A helical protein surface that mixes oily and charged side chains poses a double problem for a binder. Nonpolar groups gain from being covered, while charged groups resist losing their water unless they receive a polar partner in exchange. The target here, a thioredoxin domain-containing protein from Sphingobacterium, offers such a surface, and the binder is a 70-residue miniprotein. All structures and effects on binding described here are computed rather than measured, and may be mistaken.

Target sequence: MSNLLTSDPIALQAFMTETIFATSDAVDAMLVQEESVSSSLIPQQAAAHPEPVEEFIYQGDKAQGILFILRYPAYPYFSPEAEDAFIKTIGALKLTPSDVAVVNLANAHNPNEFKRIMTFFTPQKIILLGVEPESLKLPAIAHNSYMHGRIATVFNTYSFEEMFADMTKKKAFWSEFKSLIQHQR

Starting binder sequence: MESREERRERRRRRFDEISDILSRALYALALREGLSEEEAQDIVDEFKMHFIFFKQEQLRILRKADEAAQ

Folding the sequences together gives this model.
Amino acid sequence: MSNLLTSDPIALQAFMTETIFATSDAVDAMLVQEESVSSSLIPQQAAAHPEPVEEFIYQGDKAQGILFILRYPAYPYFSPEAEDAFIKTIGALKLTPSDVAVVNLANAHNPNEFKRIMTFFTPQKIILLGVEPESLKLPAIAHNSYMHGRIATVFNTYSFEEMFADMTKKKAFWSEFKSLIQHQR
Amino acid sequence: MESREERRERRRRRFDEISDILSRALYALALREGLSEEEAQDIVDEFKMHFIFFKQEQLRILRKADEAAQ
Repeated sequence: MSNLLTSDPIALQAFMTETIFATSDAVDAMLVQEESVSSSLIPQQAAAHPEPVEEFIYQGDKAQGILFILRYPAYPYFSPEAEDAFIKTIGALKLTPSDVAVVNLANAHNPNEFKRIMTFFTPQKIILLGVEPESLKLPAIAHNSYMHGRIATVFNTYSFEEMFADMTKKKAFWSEFKSLIQHQR
Repeated sequence: MESREERRERRRRRFDEISDILSRALYALALREGLSEEEAQDIVDEFKMHFIFFKQEQLRILRKADEAAQ
């Protein structure tokens, strides 16, 4: 019997939740150092700190095997309107941007080769958002339809901008996308 | 005088305000009907997804109407 009366809609948006950081400055005095002396005295003119260069520039995380493929020439990833739709769309299925990988093939760094995409990302579910399958040398796939490969399922669909212009495209997209994500087998 | 970009931004904010109002009402109604907080939030999250597409469609229609009026 813990019925609080609660016509209080406070729901307190008061969840201005401040993250309390608990810092323990653990200055660990157990310092074990091993130094490898480089065997050559290499002048360091241009090679300050070589930055590891991944084959693809992408956002998010590829570990769950969900990959979105975009082609937005004017943006690093989505347009602002499309990004909002992306976040809300995956959020309705309990995913955040850090649960999926997003790669923009309009970025000149990124190879536009499906085999290299598969090798690098090892995805199980690929969503082509306004990217034609033939541009990746895939067979034709109708919009809002799948191609089931041995390793991955490729879902071809419209860009968010195309869906903004035609809600019948969005309706079909949502039905099939929800099925893809929720039926992981 | 309001620029085209300022008008777009004002309209965007209006739709966002509407989304907030409807989301809060939907959440409160779900709780009143006996749903858990998790269930109420799930309903709101799906509403916000559908609303974003509606918002962008309406902004597109309004922009085309502005262009036709020139």

The binder meets the target with its second helix. Each design alters the best design so far, initially the starting binder. All changes are in the binder, and every residue numbered above 70 belongs to the target.

The first design, M49→A, comes out far behind in the prediction. In the starting binder, M49 reaches from the second helix to lie against the target's K88, T89, A92 and W174. With alanine there, the binder can no longer be placed reliably on the target. A methyl group is probably too short to fill the space that methionine occupies.

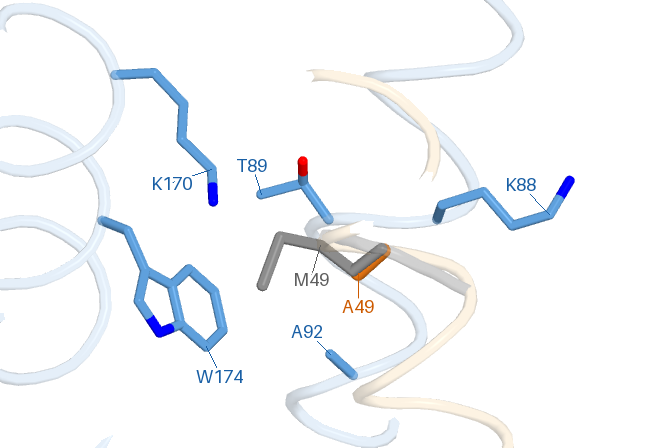
M49→A is overlaid on the earlier pose, with the old side chain gray, the new one orange, and target residues including K88, A92 and W174 blue. These views use one predicted model apiece and draw its polar contacts as dashes; only those that persist from model to model count as bonds in the text.

M49→I is expected to hurt greatly. Isoleucine is nonpolar and about as large as methionine, yet no dependable fit against the target's T89 and W174 emerges. Taken with alanine, this suggests that the site needs methionine's reach and flexibility, which a shorter side chain branched near the backbone cannot supply.

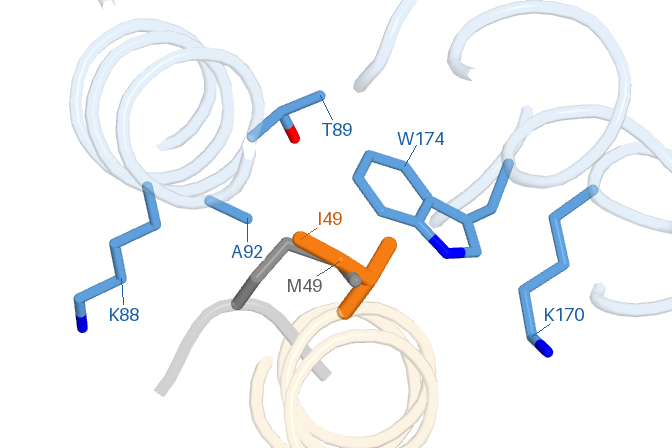
M49→I is shown among target residues K88, T89, A92 and W174.

Combining D42→H, D45→I and F53→M puts the design far behind in the prediction. The binder's D42 forms a salt bridge with the target's K94, D45 skims G91 and A92, and F53 nestles among A85, F160, M163, F164, M167 and K170. The variant's position is uncertain. Losing either the charge pair or the aromatic ring could be responsible, but their effects cannot be separated here.

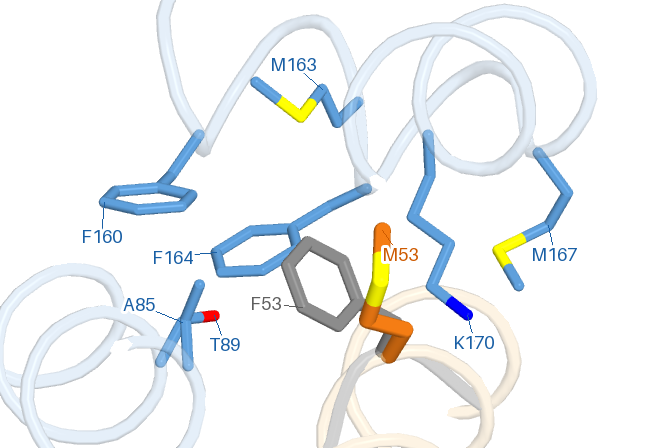
F53→M is shown with target residues F160, M163, F164 and M167.

With H50→W, predicted binding falls sharply. The binder's H50 hydrogen-bonds to the target's K170 while resting against W174, and the tryptophan variant has no clear bound arrangement. Tryptophan is bulkier and lacks histidine's hydrogen-bond-accepting nitrogen, so it may both crowd the site and deprive the lysine of a partner.

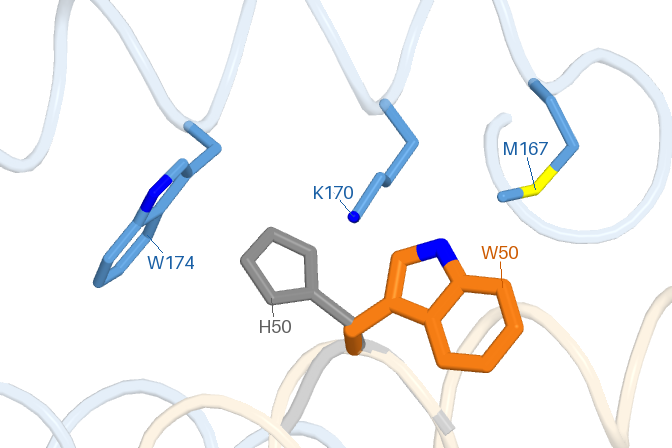
H50→W appears beside target residues M167, K170 and W174.

D42→I, made alone, is expected to hurt a great deal. Isoleucine cannot reproduce the aspartate's salt bridge to the target's K94, and the modelled complex becomes unreliable. The negative charge probably matters, a reading consistent with the earlier design that carries histidine here.

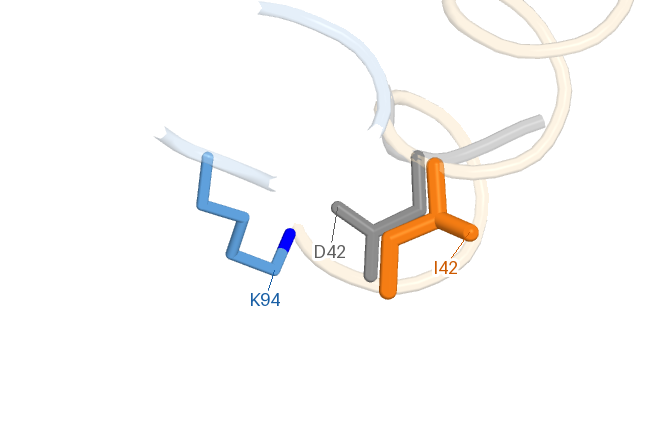
D42→I is shown with the target's K94.

The next design carries E46→F and lands far behind in the prediction. The binder's E46 only grazes the target's A92 and W174, yet the phenylalanine variant finds no convincing placement. Such light contact does not explain so large a loss, though a rigid ring may lack room there.

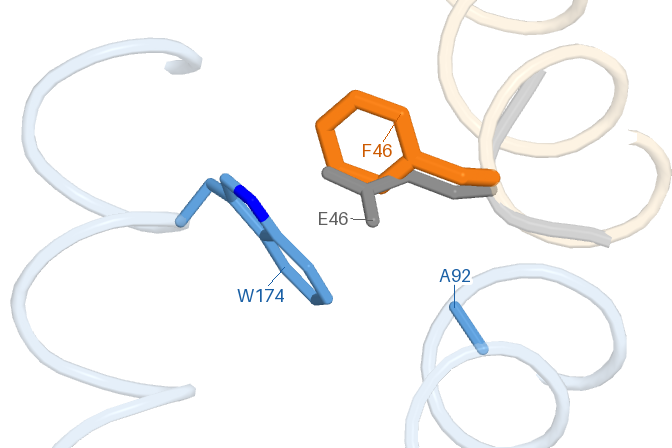
E46→F is drawn near target residues A92 and W174.

Together, K48→L, E57→L and R60→H are expected to hurt severely. The original binder residues lie against the target's K88, M167 and A165, respectively, and no trustworthy contacts can be assigned to their replacements. Long charged side chains can pack with their carbon stems while keeping their tips in water, an arrangement that one or more of these changes may spoil.

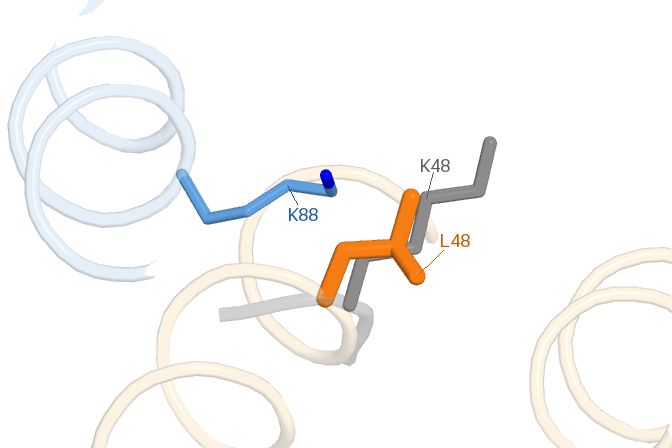
K48→L is shown next to the target's K88.

A design with R11→L, D45→Y and E57→H comes out far behind in the prediction. The binder's R11, in the first helix, has no lasting contact with the target, whereas D45 brushes G91 and A92 and E57 leans on M167. How the variant would sit is unresolved, and the contacts single out no cause.

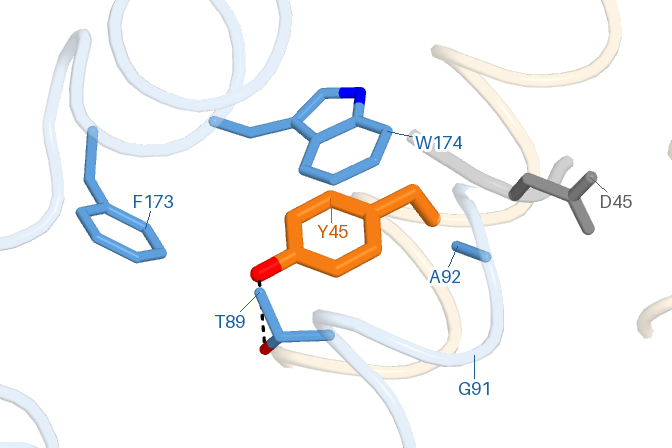
D45→Y is shown with target residues G91, A92, F173 and W174.

E46→L, H50→F and R60→K jointly bring a large predicted loss. The binder's E46 and H50 both lie by the target's W174, and R60 meets A165. After the changes, no definite binding mode remains. Phenylalanine, like tryptophan, cannot take over histidine's hydrogen bond to the target's K170, which is a plausible cause, although the other changes may contribute.

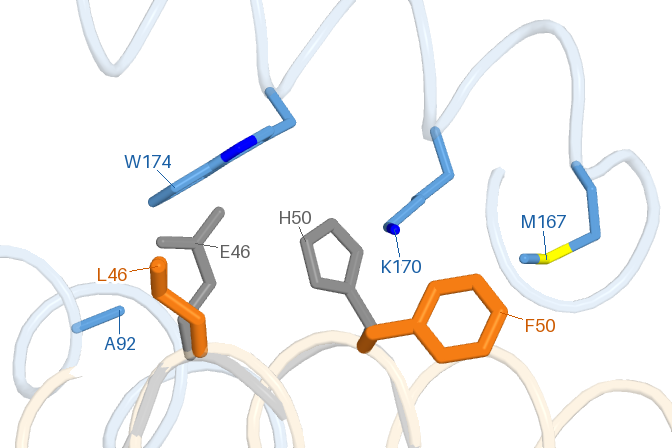
E46→L and H50→F appear with target residues A92, M167, K170 and W174.

The set E46→L, F53→Y and F54→L is expected to hurt greatly. The binder's F53 occupies the nonpolar patch around the target's F160 and F164, while E46 and F54 make only glancing contacts. The variant cannot be positioned with confidence. Tyrosine's hydroxyl may be costly to bury in that patch, but position 46 is also sensitive when changed alone.

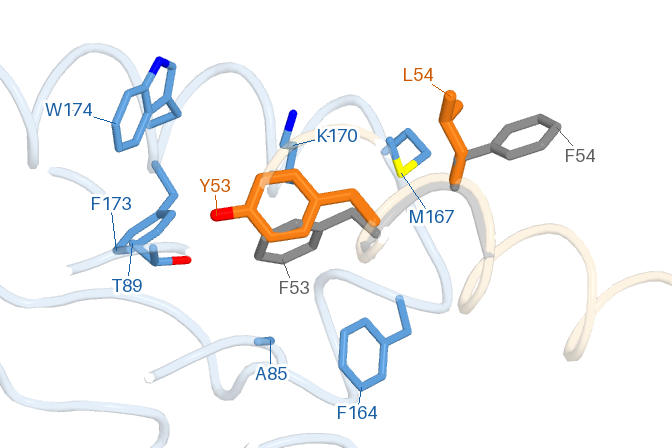
F53→Y and F54→L are shown with target residues including F164, M167 and W174.

S19→D comes out ahead in the prediction and is carried forward in the best design so far. Position 19 lies in the binder's first helix, and neither serine nor aspartate keeps contact with the target. The binder shifts on the target's surface, so the effect may be indirect, but the contacts do not account for it.

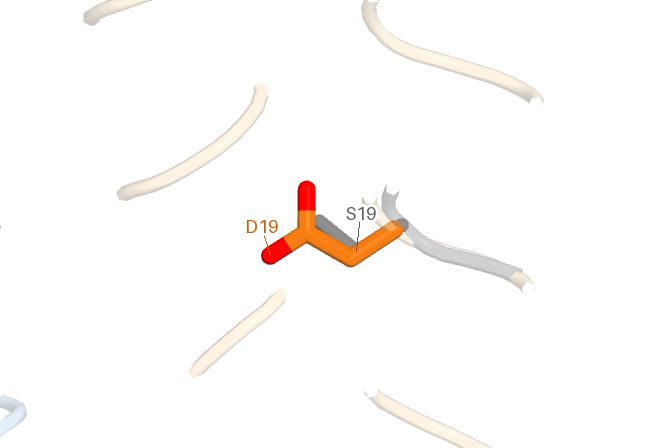
S19→D is shown with the old binder overlaid on the new pose, and no target residue is near enough to draw.

Adding E38→T, E39→I and R60→I leaves the prediction about level, and these changes are not kept. Binder position 38 loses a faint contact with the target's K94, and position 39 stays clear of the target. As the binder moves, I60 rests on the target's F164, whereas R60 meets A165. These outlying positions appear tolerant, unless gains and losses cancel.

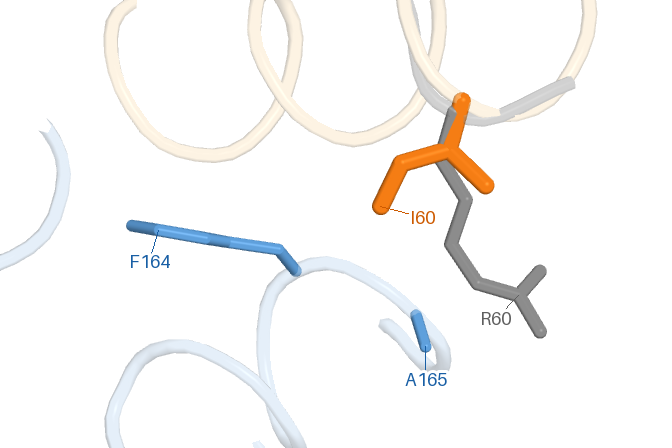
R60→I is drawn with target residues F164 and A165.

L29→A, D45→R and F51→Y together are expected to help, and all join S19→D in the best design so far. The binder's R45 packs against the target's G91, which aspartate only skims, and the binder shifts again. Positions 29, in the first helix, and 51, in the second, make no sustained target contact before or after. Arginine's long side chain may cover the backbone that glycine leaves exposed, but the gain belongs to the group as a whole.

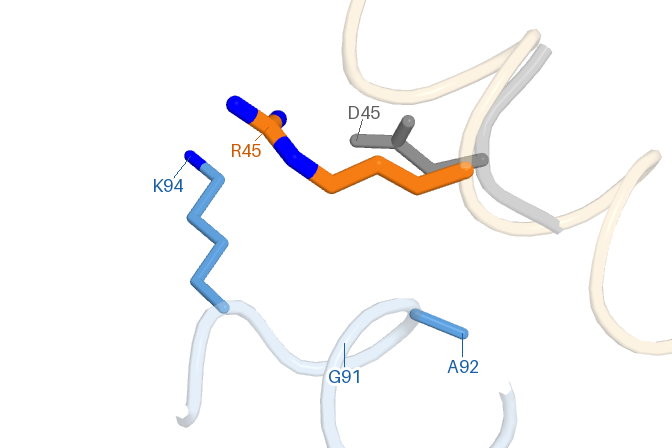
D45→R is shown beside target residues G91, A92 and K94.

On this background, K55→E falls far behind in the prediction. The binder's K55 lightly touches the target's D84, and with glutamate the complex is no longer well defined. Repulsion between neighboring carboxylates is a reasonable inference, though it does not imply that any positive side chain would serve.

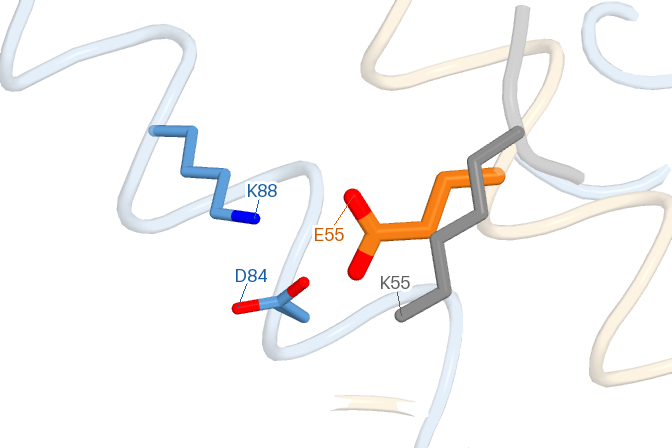
K55→E appears with target residues D84 and K88.

E57→D makes little predicted difference and is not retained. The binder's E57 lies against the target's M167, whereas the shorter aspartate merely brushes F164. That packing on M167 thus seems dispensable, at least when the negative charge is preserved.

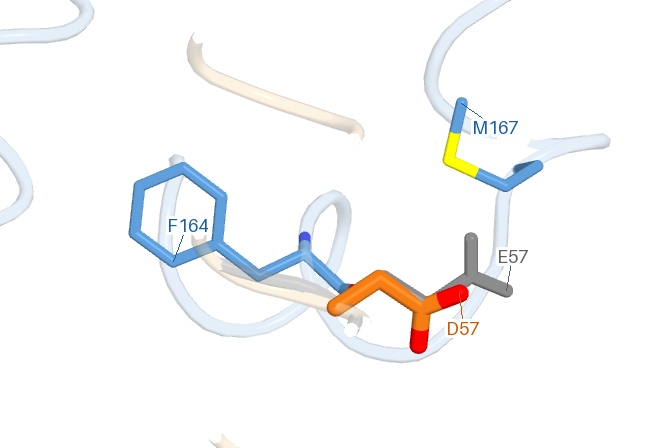
E57→D is shown with target residues F164 and M167.

Making D42→K, I52→V and F53→Y at once is expected to hurt badly. No reliable placement results, so the old contacts are the only guide. Lysine at binder position 42 would face the like charge of the target's K94, and valine offers less surface than I52 to D84, A85 and K88. Tyrosine again brings a hydroxyl to the nonpolar patch. Any of these could contribute.

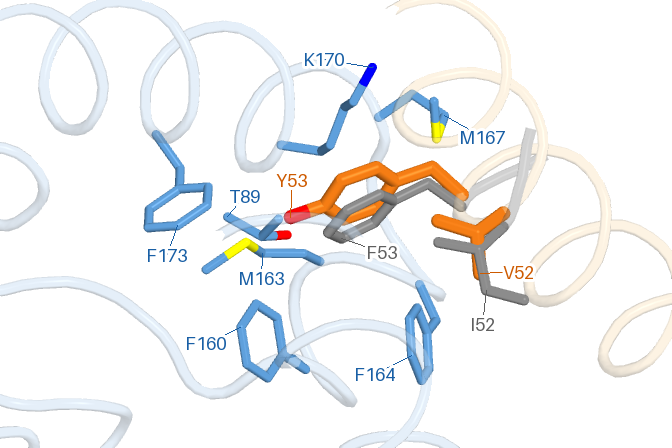
F53→Y and I52→V are drawn with target residues including T89, F160, M163 and F164.

With R45→K, K55→R and E57→D, the design comes out far behind in the prediction, although every charge is conserved. The binder shifts, and its R55 gains a salt bridge to the target's D84. However, K45 only grazes G91 and A92, and D57 loses steady contact with the target. Since E57→D alone is about neutral, suspicion falls on the other changes or on the combination. A new salt bridge evidently does not guarantee a better design.

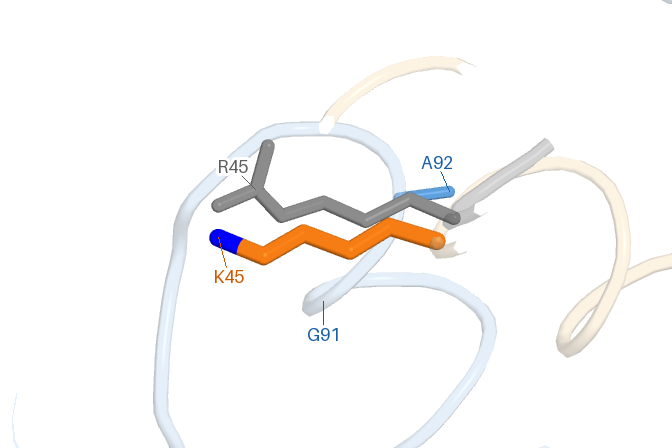
R45→K is shown near target residues G91 and A92.

The best design overall carries S19→D, L29→A, D45→R and F51→Y, and comes out far ahead of the starting binder in the prediction. Its interface is modelled with confidence and retains the original central contacts. In addition, the binder's E38 now joins D42 in pairing with the target's K94, and E46 rests against W174.

Final binder sequence: MESREERRERRRRRFDEIDDILSRALYAAALREGLSEEEAQDIVREFKMHYIFFKQEQLRILRKADEAAQ

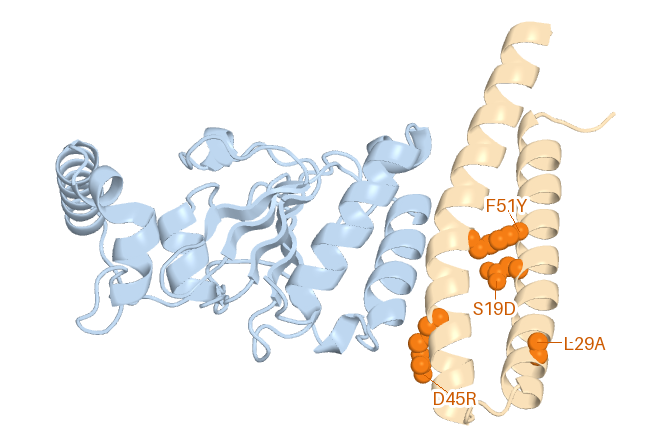
The final complex is shown with the target pale blue, the binder pale orange, and the side chains that differ from the start as orange spheres.

For this target, the predictions favor a helix with a closely fitted nonpolar center: flexible methionine at binder position 49 against the target's T89, A92 and W174, and phenylalanine at 53 against F160, M163 and F164, with isoleucine at 52 alongside. The evidence for 52 and 53 comes only from combined changes. Around that center they favor polar partners, namely aspartate at 42 for the target's K94, histidine at 50 for K170, and glutamate at 46 beside W174. Arginine at 45 and lysine at 55 belong to the preferred combination, while 57 and 60 allow some variation, and changes away from the interface can also help.

The predictions argue against shortening or branching residue 49, replacing the phenylalanine at 53, placing a negative charge at 55, and trading the polar residues at 42, 46 or 50 for bulky nonpolar ones.